The chemical problem at this site is a surface of mixed character: exposed strands where aromatic and aliphatic side chains lie among charged ones, bordered by polar loops and helices. A binder has to cover the greasy parts without stranding the charges. The target is an exosome protein from Candidatus Woesearchaeota, and the binder is a 67-residue minibinder. Every complex here is a computed model, and every binding outcome a prediction rather than a measurement.

Target sequence: MRDVHSVTIRVFAKPEEDASKILEGLKALIPFDLEEEKVKIEVDRALGFNERVIQVFTVRLKKASHTNAFLKFLKEKLGRKQCELLYAQKESRFDEDEFAFFIRALKPAWIEKRNLVLTDSGNCYHIRLQLAAYPRKKEVAMERVKKLFKFDNSRS

Starting binder: QTKRVRRAFRELLKAMREGASREEVVRLFREFKRAARKYTRAFRKLFLRAQVLLEDYFGDPFYRRLV

Predicted structure:
């Protein structure tokens, strides 16, 4: 049984930033060998304001083994406190149109220290979870979010 | 339908260039996402540009469910 259909991780590299370090950080968010698992890193360029050319790196995880591994890794790196924060903020992170749940991980903390820190800043790795809600209802989606991020105080 | 998606993008871009409020920009971005929802592959590059422009425009966004 799956909690998510897919995960998309996306990050921007501004012209003044070290795109190589940002790309290595993206790979480090994925707990398996991308080439071995045949998962491509999509590279795009997009024009921002003032003629700034922004590089865009995207990883899409669609296979159940990949999404499960990523979610396990994500929760481990976040720790209990940050997972509880995500759950507390679930209404503000859920998009009813796409049935998606959004998480932002602070870019400098991850690049420099491999410290996964939740942020509201755009200076982040964008993580989008496509929730597996059948039937397609908000309450079913919120049960998936609960299963993913809520810690019961059972000591089992 | 393609015209609706591109019109929604143009309205969003215009609003950002004219310094519209965060609330107005968020509303226009949601309109753009809705228009493009069934055409995600066809408008992938346009969506990426919209996301890049939002990052430049907000600086420190409070709108977690947009992207």

The binder lays its third helix across the target's strands, while its first helix reaches target Phe49 and its C-terminal tail extends toward target Ser92 and Asp120. Each candidate is compared with the reference, the best design so far.

The first candidate, K33D with D56V, weakens predicted binding. In the second helix, Lys33 gives up salt bridges to target Asp95 and Glu98. In the third, Val56 meets target Lys14 and Ile54 but cannot make the aspartate's hydrogen bond to the target's Phe49 backbone. Either loss could matter.

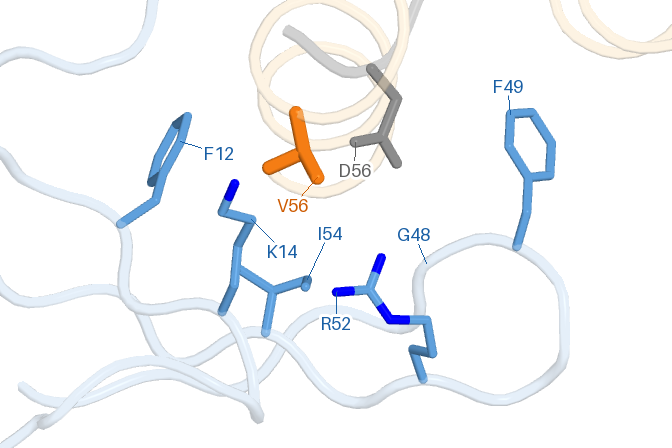
D56V near target Lys14, Phe49 and Ile54, with the old side chain gray, the new one orange and target residues blue. Here and below, any dashes link polar atoms that lie close in one sampled model; the text follows the consensus of the predictions, so the two can differ.

Taken together, L13R, R30A and L53V are predicted to be unfavorable. Binder position 13, in the first helix, trades contact with target Phe49 for a salt bridge to target Glu51, perhaps a poor exchange on an exposed surface. Val53 keeps the leucine's partners, target Gly48 and Phe49, and position 30 makes no lasting contact either way.

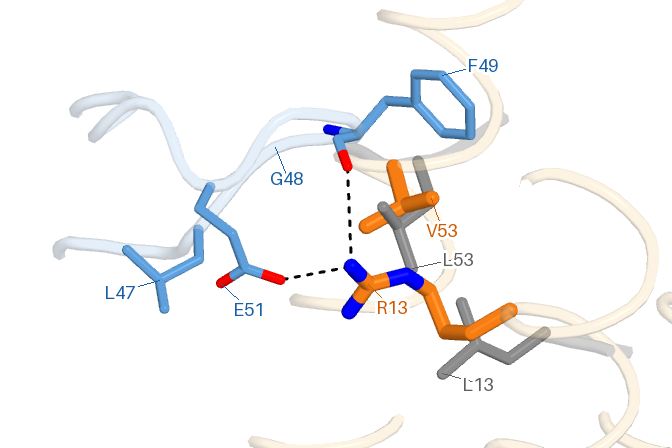
L53V and L13R beside target Gly48, Phe49 and Glu51.

Under L48F and V67P, predicted affinity goes down. In the reference, third-helix Leu48 rests against target Arg10 and Asp44, and terminal Val67 only grazes the target. The candidate has no reliably modeled placement, so contacts cannot explain the result.

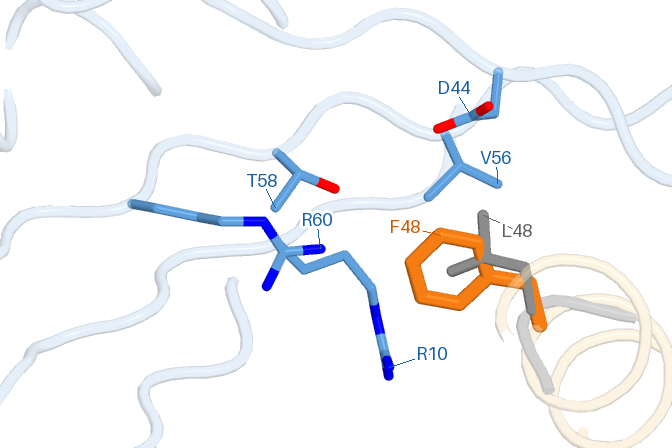
L48F with target Arg10, Asp44 and Val56.

For predicted binding, L48Y with R65L is very harmful. Again the binder's placement is uncertain. A ring may be too bulky at binder position 48, but leucine also removes the tail arginine that hydrogen-bonds to the target's Glu91 backbone.

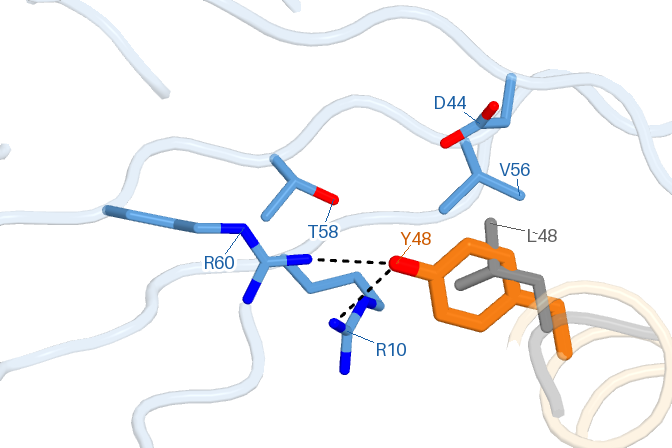
L48Y with target Arg10, Asp44 and Val56.

Here is what Y57M and P61G do: they keep predicted affinity about the same. Binder position 57 merely brushes target Phe49 with either side chain. In the tail, Gly61 exchanges the proline's contact with target Gly122 for a backbone hydrogen bond to target Asp120, apparently an even trade. The starting design remains the reference.

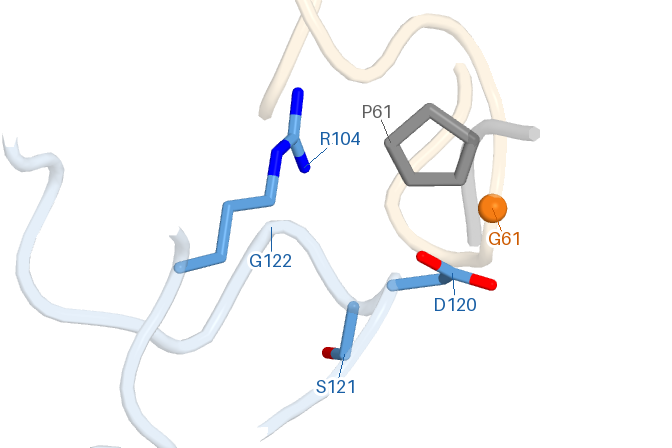
P61G near target Asp120, Ser121 and Gly122.

The tail swaps F62P and V67I strengthen predicted binding. Where Phe62 has no steady partner, proline settles against target Arg104 and Asp120, and may also stiffen the tail. Ile67 goes beyond the valine's glancing touch to lie against target His126, with a backbone hydrogen bond. Both swaps enter the reference.

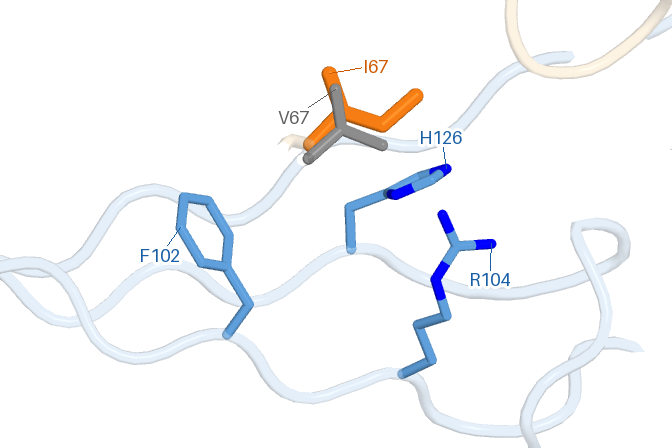
V67I with target Phe102, Arg104 and His126.

Adding L13Y and I67Y is favorable in the model. Leu13 only skims target Phe49 in the reference, whereas Tyr13 makes real contact. Tyr67 stays against target His126 while its backbone bonds to target Arg104. Broad rings plausibly suit these exposed aromatic partners, and both swaps are carried forward.

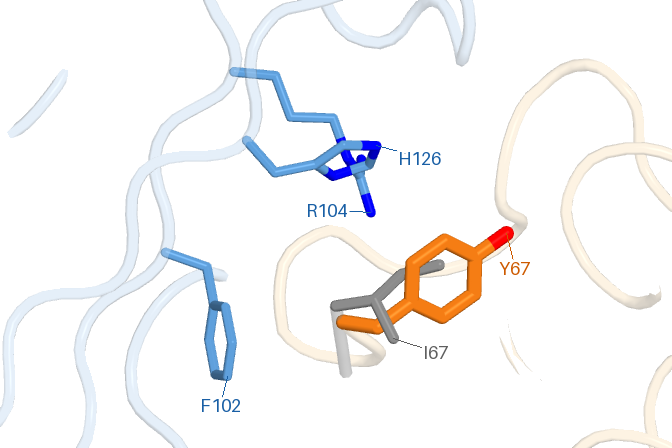
I67Y with target Phe102, Arg104 and His126.

With D56L and R65F, computed affinity falls. Leu56 reaches target Lys14, Phe49 and Ile54, at the price of the aspartate's hydrogen bond. Phe65 finds no steady partner, whereas the arginine bonds to target backbone and lies along the stretch from Ser92 to Asp95. That loss looks the likelier cause.

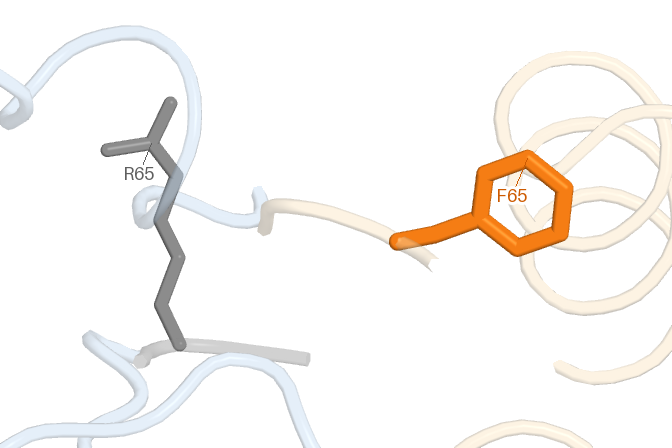
R65F, with the old binder laid onto the new pose and no target residue close enough to draw.

The pair L48I and L66S is essentially inconsequential for predicted binding. Ile48 keeps target Arg10 and Asp44 and adds target Val56, while Ser66 in the tail picks up target Asp95 and Phe102. Losses at binder Asp56 and Pro61 may offset these gains, and neither swap is kept.

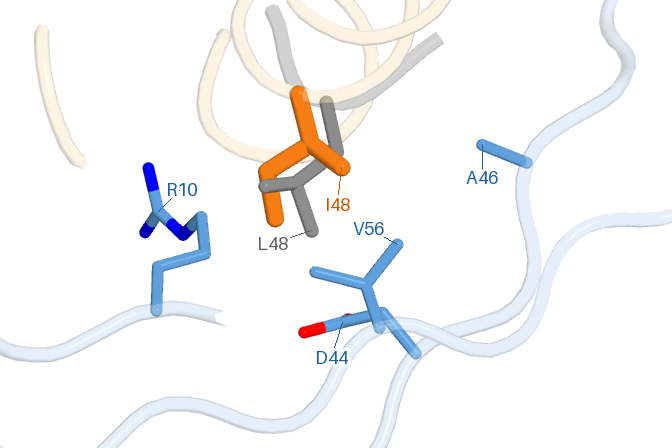
L48I with target Arg10, Asp44, Ala46 and Val56.

The combined effect of T40P, L54V and E55Y is to lower predicted affinity. Third-helix Tyr55 spreads over target Phe12, Lys14 and Ile54 but forfeits the glutamate's hydrogen bond to target His126. Binder positions 40 and 54 make no steady target contact, so any harm there may come through the binder's own fold.

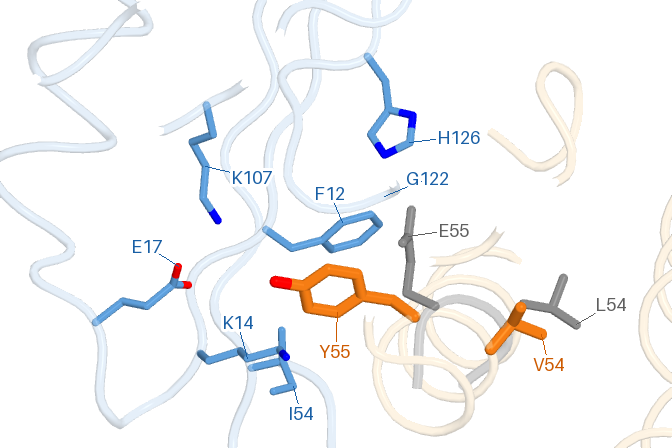
E55Y and L54V near target Phe12, Lys14, Ile54 and His126.

Together, L53F, E55Q and Y63R greatly weaken modeled binding. Phe53 retains target Gly48 and Phe49, and Gln55 shifts its hydrogen bond from target His126 to the Gly122 backbone. Tail position 63 loses its backbone bond to target Arg104, possibly because the incoming arginine is repelled by that like charge.

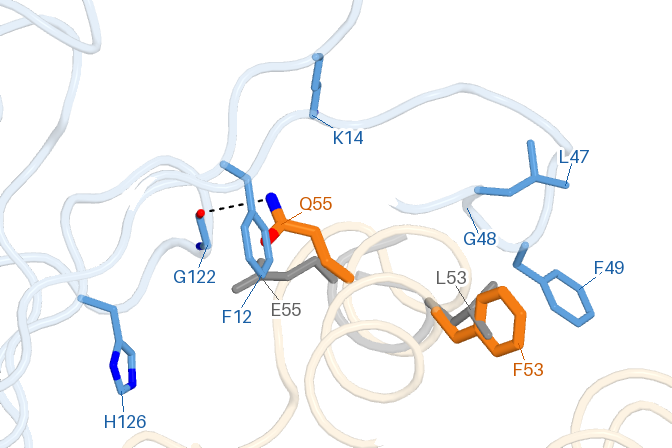
E55Q and L53F near target Phe12, Phe49, Gly122 and His126.

The set R34K, R44N and D56V comes out strongly unfavorable in the prediction. Salt bridges vanish from second-helix Arg34 to target Asp97 and from third-helix Arg44 to target Asp44; neutral asparagine cannot replace that charge pairing. Val56 still touches target Phe49, without the hydrogen bond.

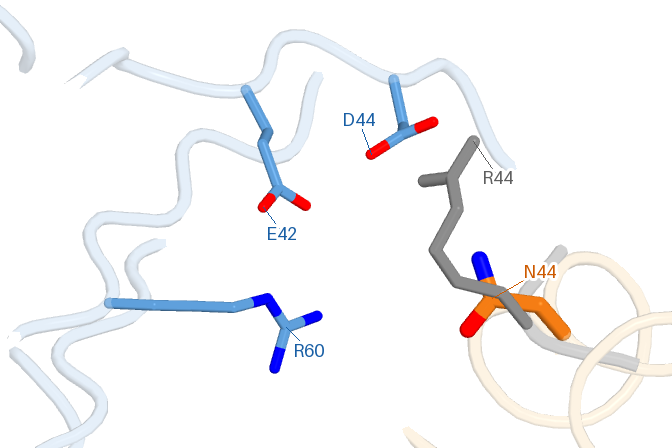
R44N with target Glu42, Asp44 and Arg60.

Under M16Q and R65F, expected affinity drops sharply. First-helix Gln16 stays against target Phe49, though it is more polar than methionine. Phe65 keeps only target Phe102 from the arginine's broad footprint, and its ring cannot supply the same hydrogen bonding.

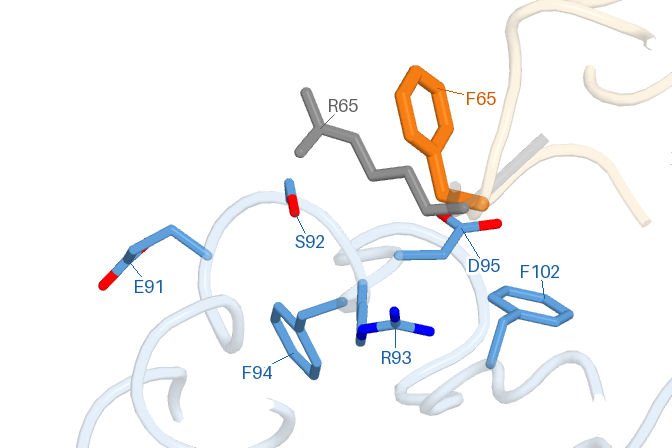
R65F with target Glu91, Ser92, Phe94 and Phe102.

For modeled binding, R34H with L48Q is harmful. His34 reduces the salt bridge with target Asp97 to a hydrogen bond. Gln48 leaves target Arg10 and puts a polar amide against target Val56, probably a poor match, while nearby binder Arg44 loses its salt bridge.

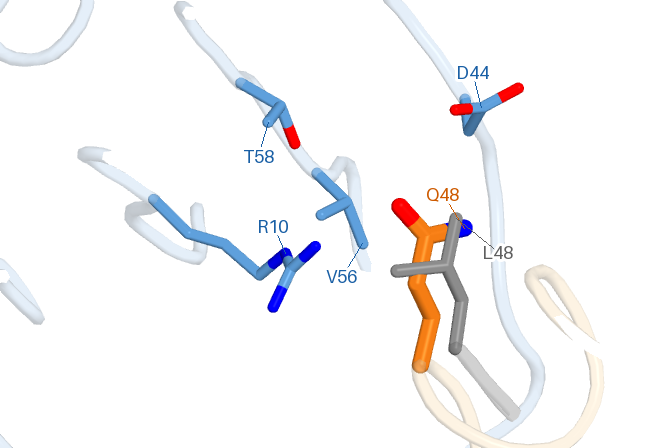
L48Q with target Arg10, Asp44 and Val56.

As for R17Y, D60F and P61L, they lower predicted affinity a great deal. First-helix Tyr17 loses the arginine's contact with target Phe49. Phe60 still touches target Ser121 but lacks the aspartate's bond to the Gly122 backbone, and Leu61 lets go of target Arg104. The tail's first turn seems poorly suited to bulky hydrophobic groups.

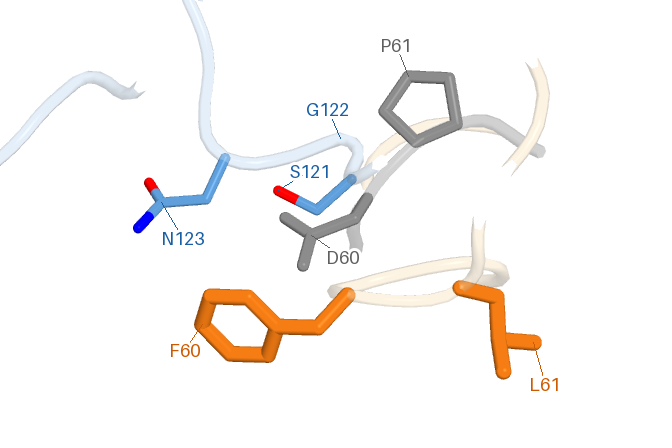
P61L and D60F near target Ser121, Gly122 and Asn123, with the old binder laid onto the new pose.

The swaps Q51F, E55K and R64L severely weaken predicted binding. Third-helix Phe51 touches target Arg10, Phe12 and His126 but sacrifices the glutamine's hydrogen bond to Arg10. Lys55 brings positive charge close to target Lys14. In the tail, Leu64 loses the arginine's salt bridge to target Asp120 and hydrogen bond to target Ser92. Binder Arg65 takes these over, apparently without making up the difference.

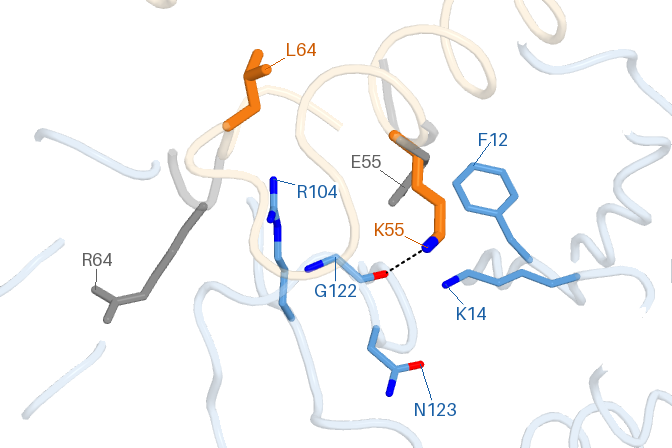
R64L and E55K near target Phe12, Lys14, Arg104 and Gly122, with the old binder laid onto the new pose.

Combining L48I, E55Y and D56L is predicted to be favorable. Ile48 meets target Asp44 and Val56, Tyr55 covers target Phe12, Lys14 and Gly122, and Leu56 lies against target Gly48, Phe49 and Ile54. Replacing the acids plausibly gives the third helix a more continuous hydrophobic face. Each swap appears earlier in a candidate that fails to improve, so context matters and none earns sole credit. This becomes the reference.

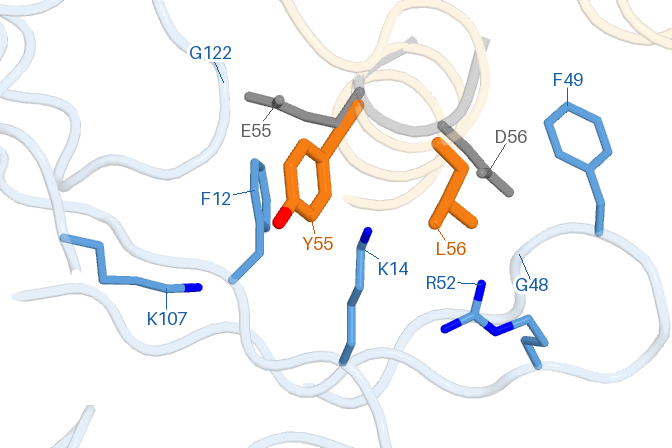
E55Y and D56L with target Phe12, Lys14, Gly48, Phe49 and Gly122.

Under M16Q and R65F on this new background, predicted affinity goes down. Gln16 again holds target Phe49, but Phe65 has no lasting contact in place of the arginine's hydrogen bonds to the backbone of target Glu91 and Phe94. The reference stands.

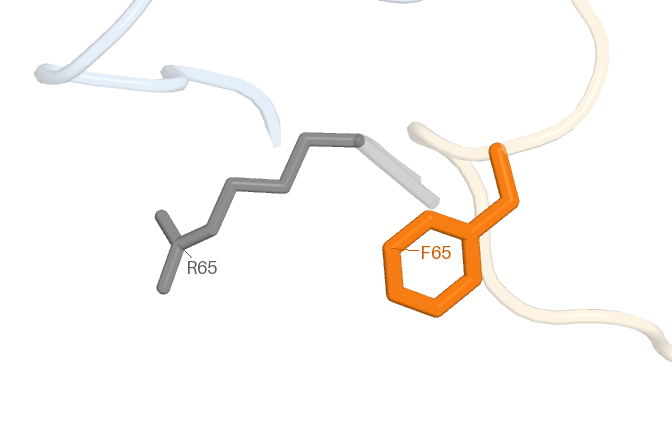
R65F, with the old binder laid onto the new pose and no target residue near enough to show.

The best design overall carries L13Y, L48I, E55Y, D56L, F62P and V67Y. It is predicted to bind far better than the start, and its interface is modeled with confidence.

Final binder: QTKRVRRAFRELYKAMREGASREEVVRLFREFKRAARKYTRAFRKLFIRAQVLLYLYFGDPPYRRLY

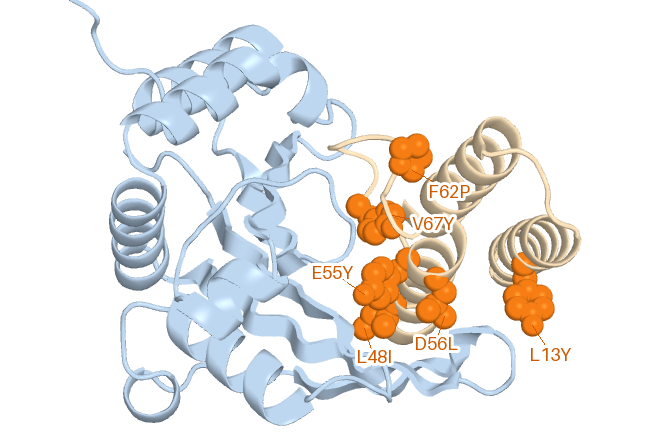
The whole final complex, with the target pale blue, the binder pale orange and side chains that differ from the start as orange spheres.

The predictions favor a largely hydrophobic third helix over target Phe12, Phe49, Ile54 and Val56: leucine or isoleucine at binder position 48, Val52 and Leu53, and Tyr55 together with Leu56. Binder Tyr13, Met16 and Arg17 surround target Phe49. Around this core they favor polar partners, with binder Arg44 for target Asp44, Gln51 for target Arg10, and Lys33 for target Glu98.

In the tail, they favor binder Asp60 against target Ser121 and Gly122, Pro61 and Pro62 at the turn, and Tyr63 and Tyr67 making backbone bonds to target Arg104, with the Tyr67 ring near target His126. Binder Arg64 pairs with target Asp120, and Arg65 bonds to the backbone around target Glu91.

The things to avoid, though all inferred from combined swaps, are rings or glutamine at binder position 48, valine at 56, positive charge at 55 or 63, bulky hydrophobic groups at 60 and 61, and hydrophobic replacements for Arg64 or Arg65.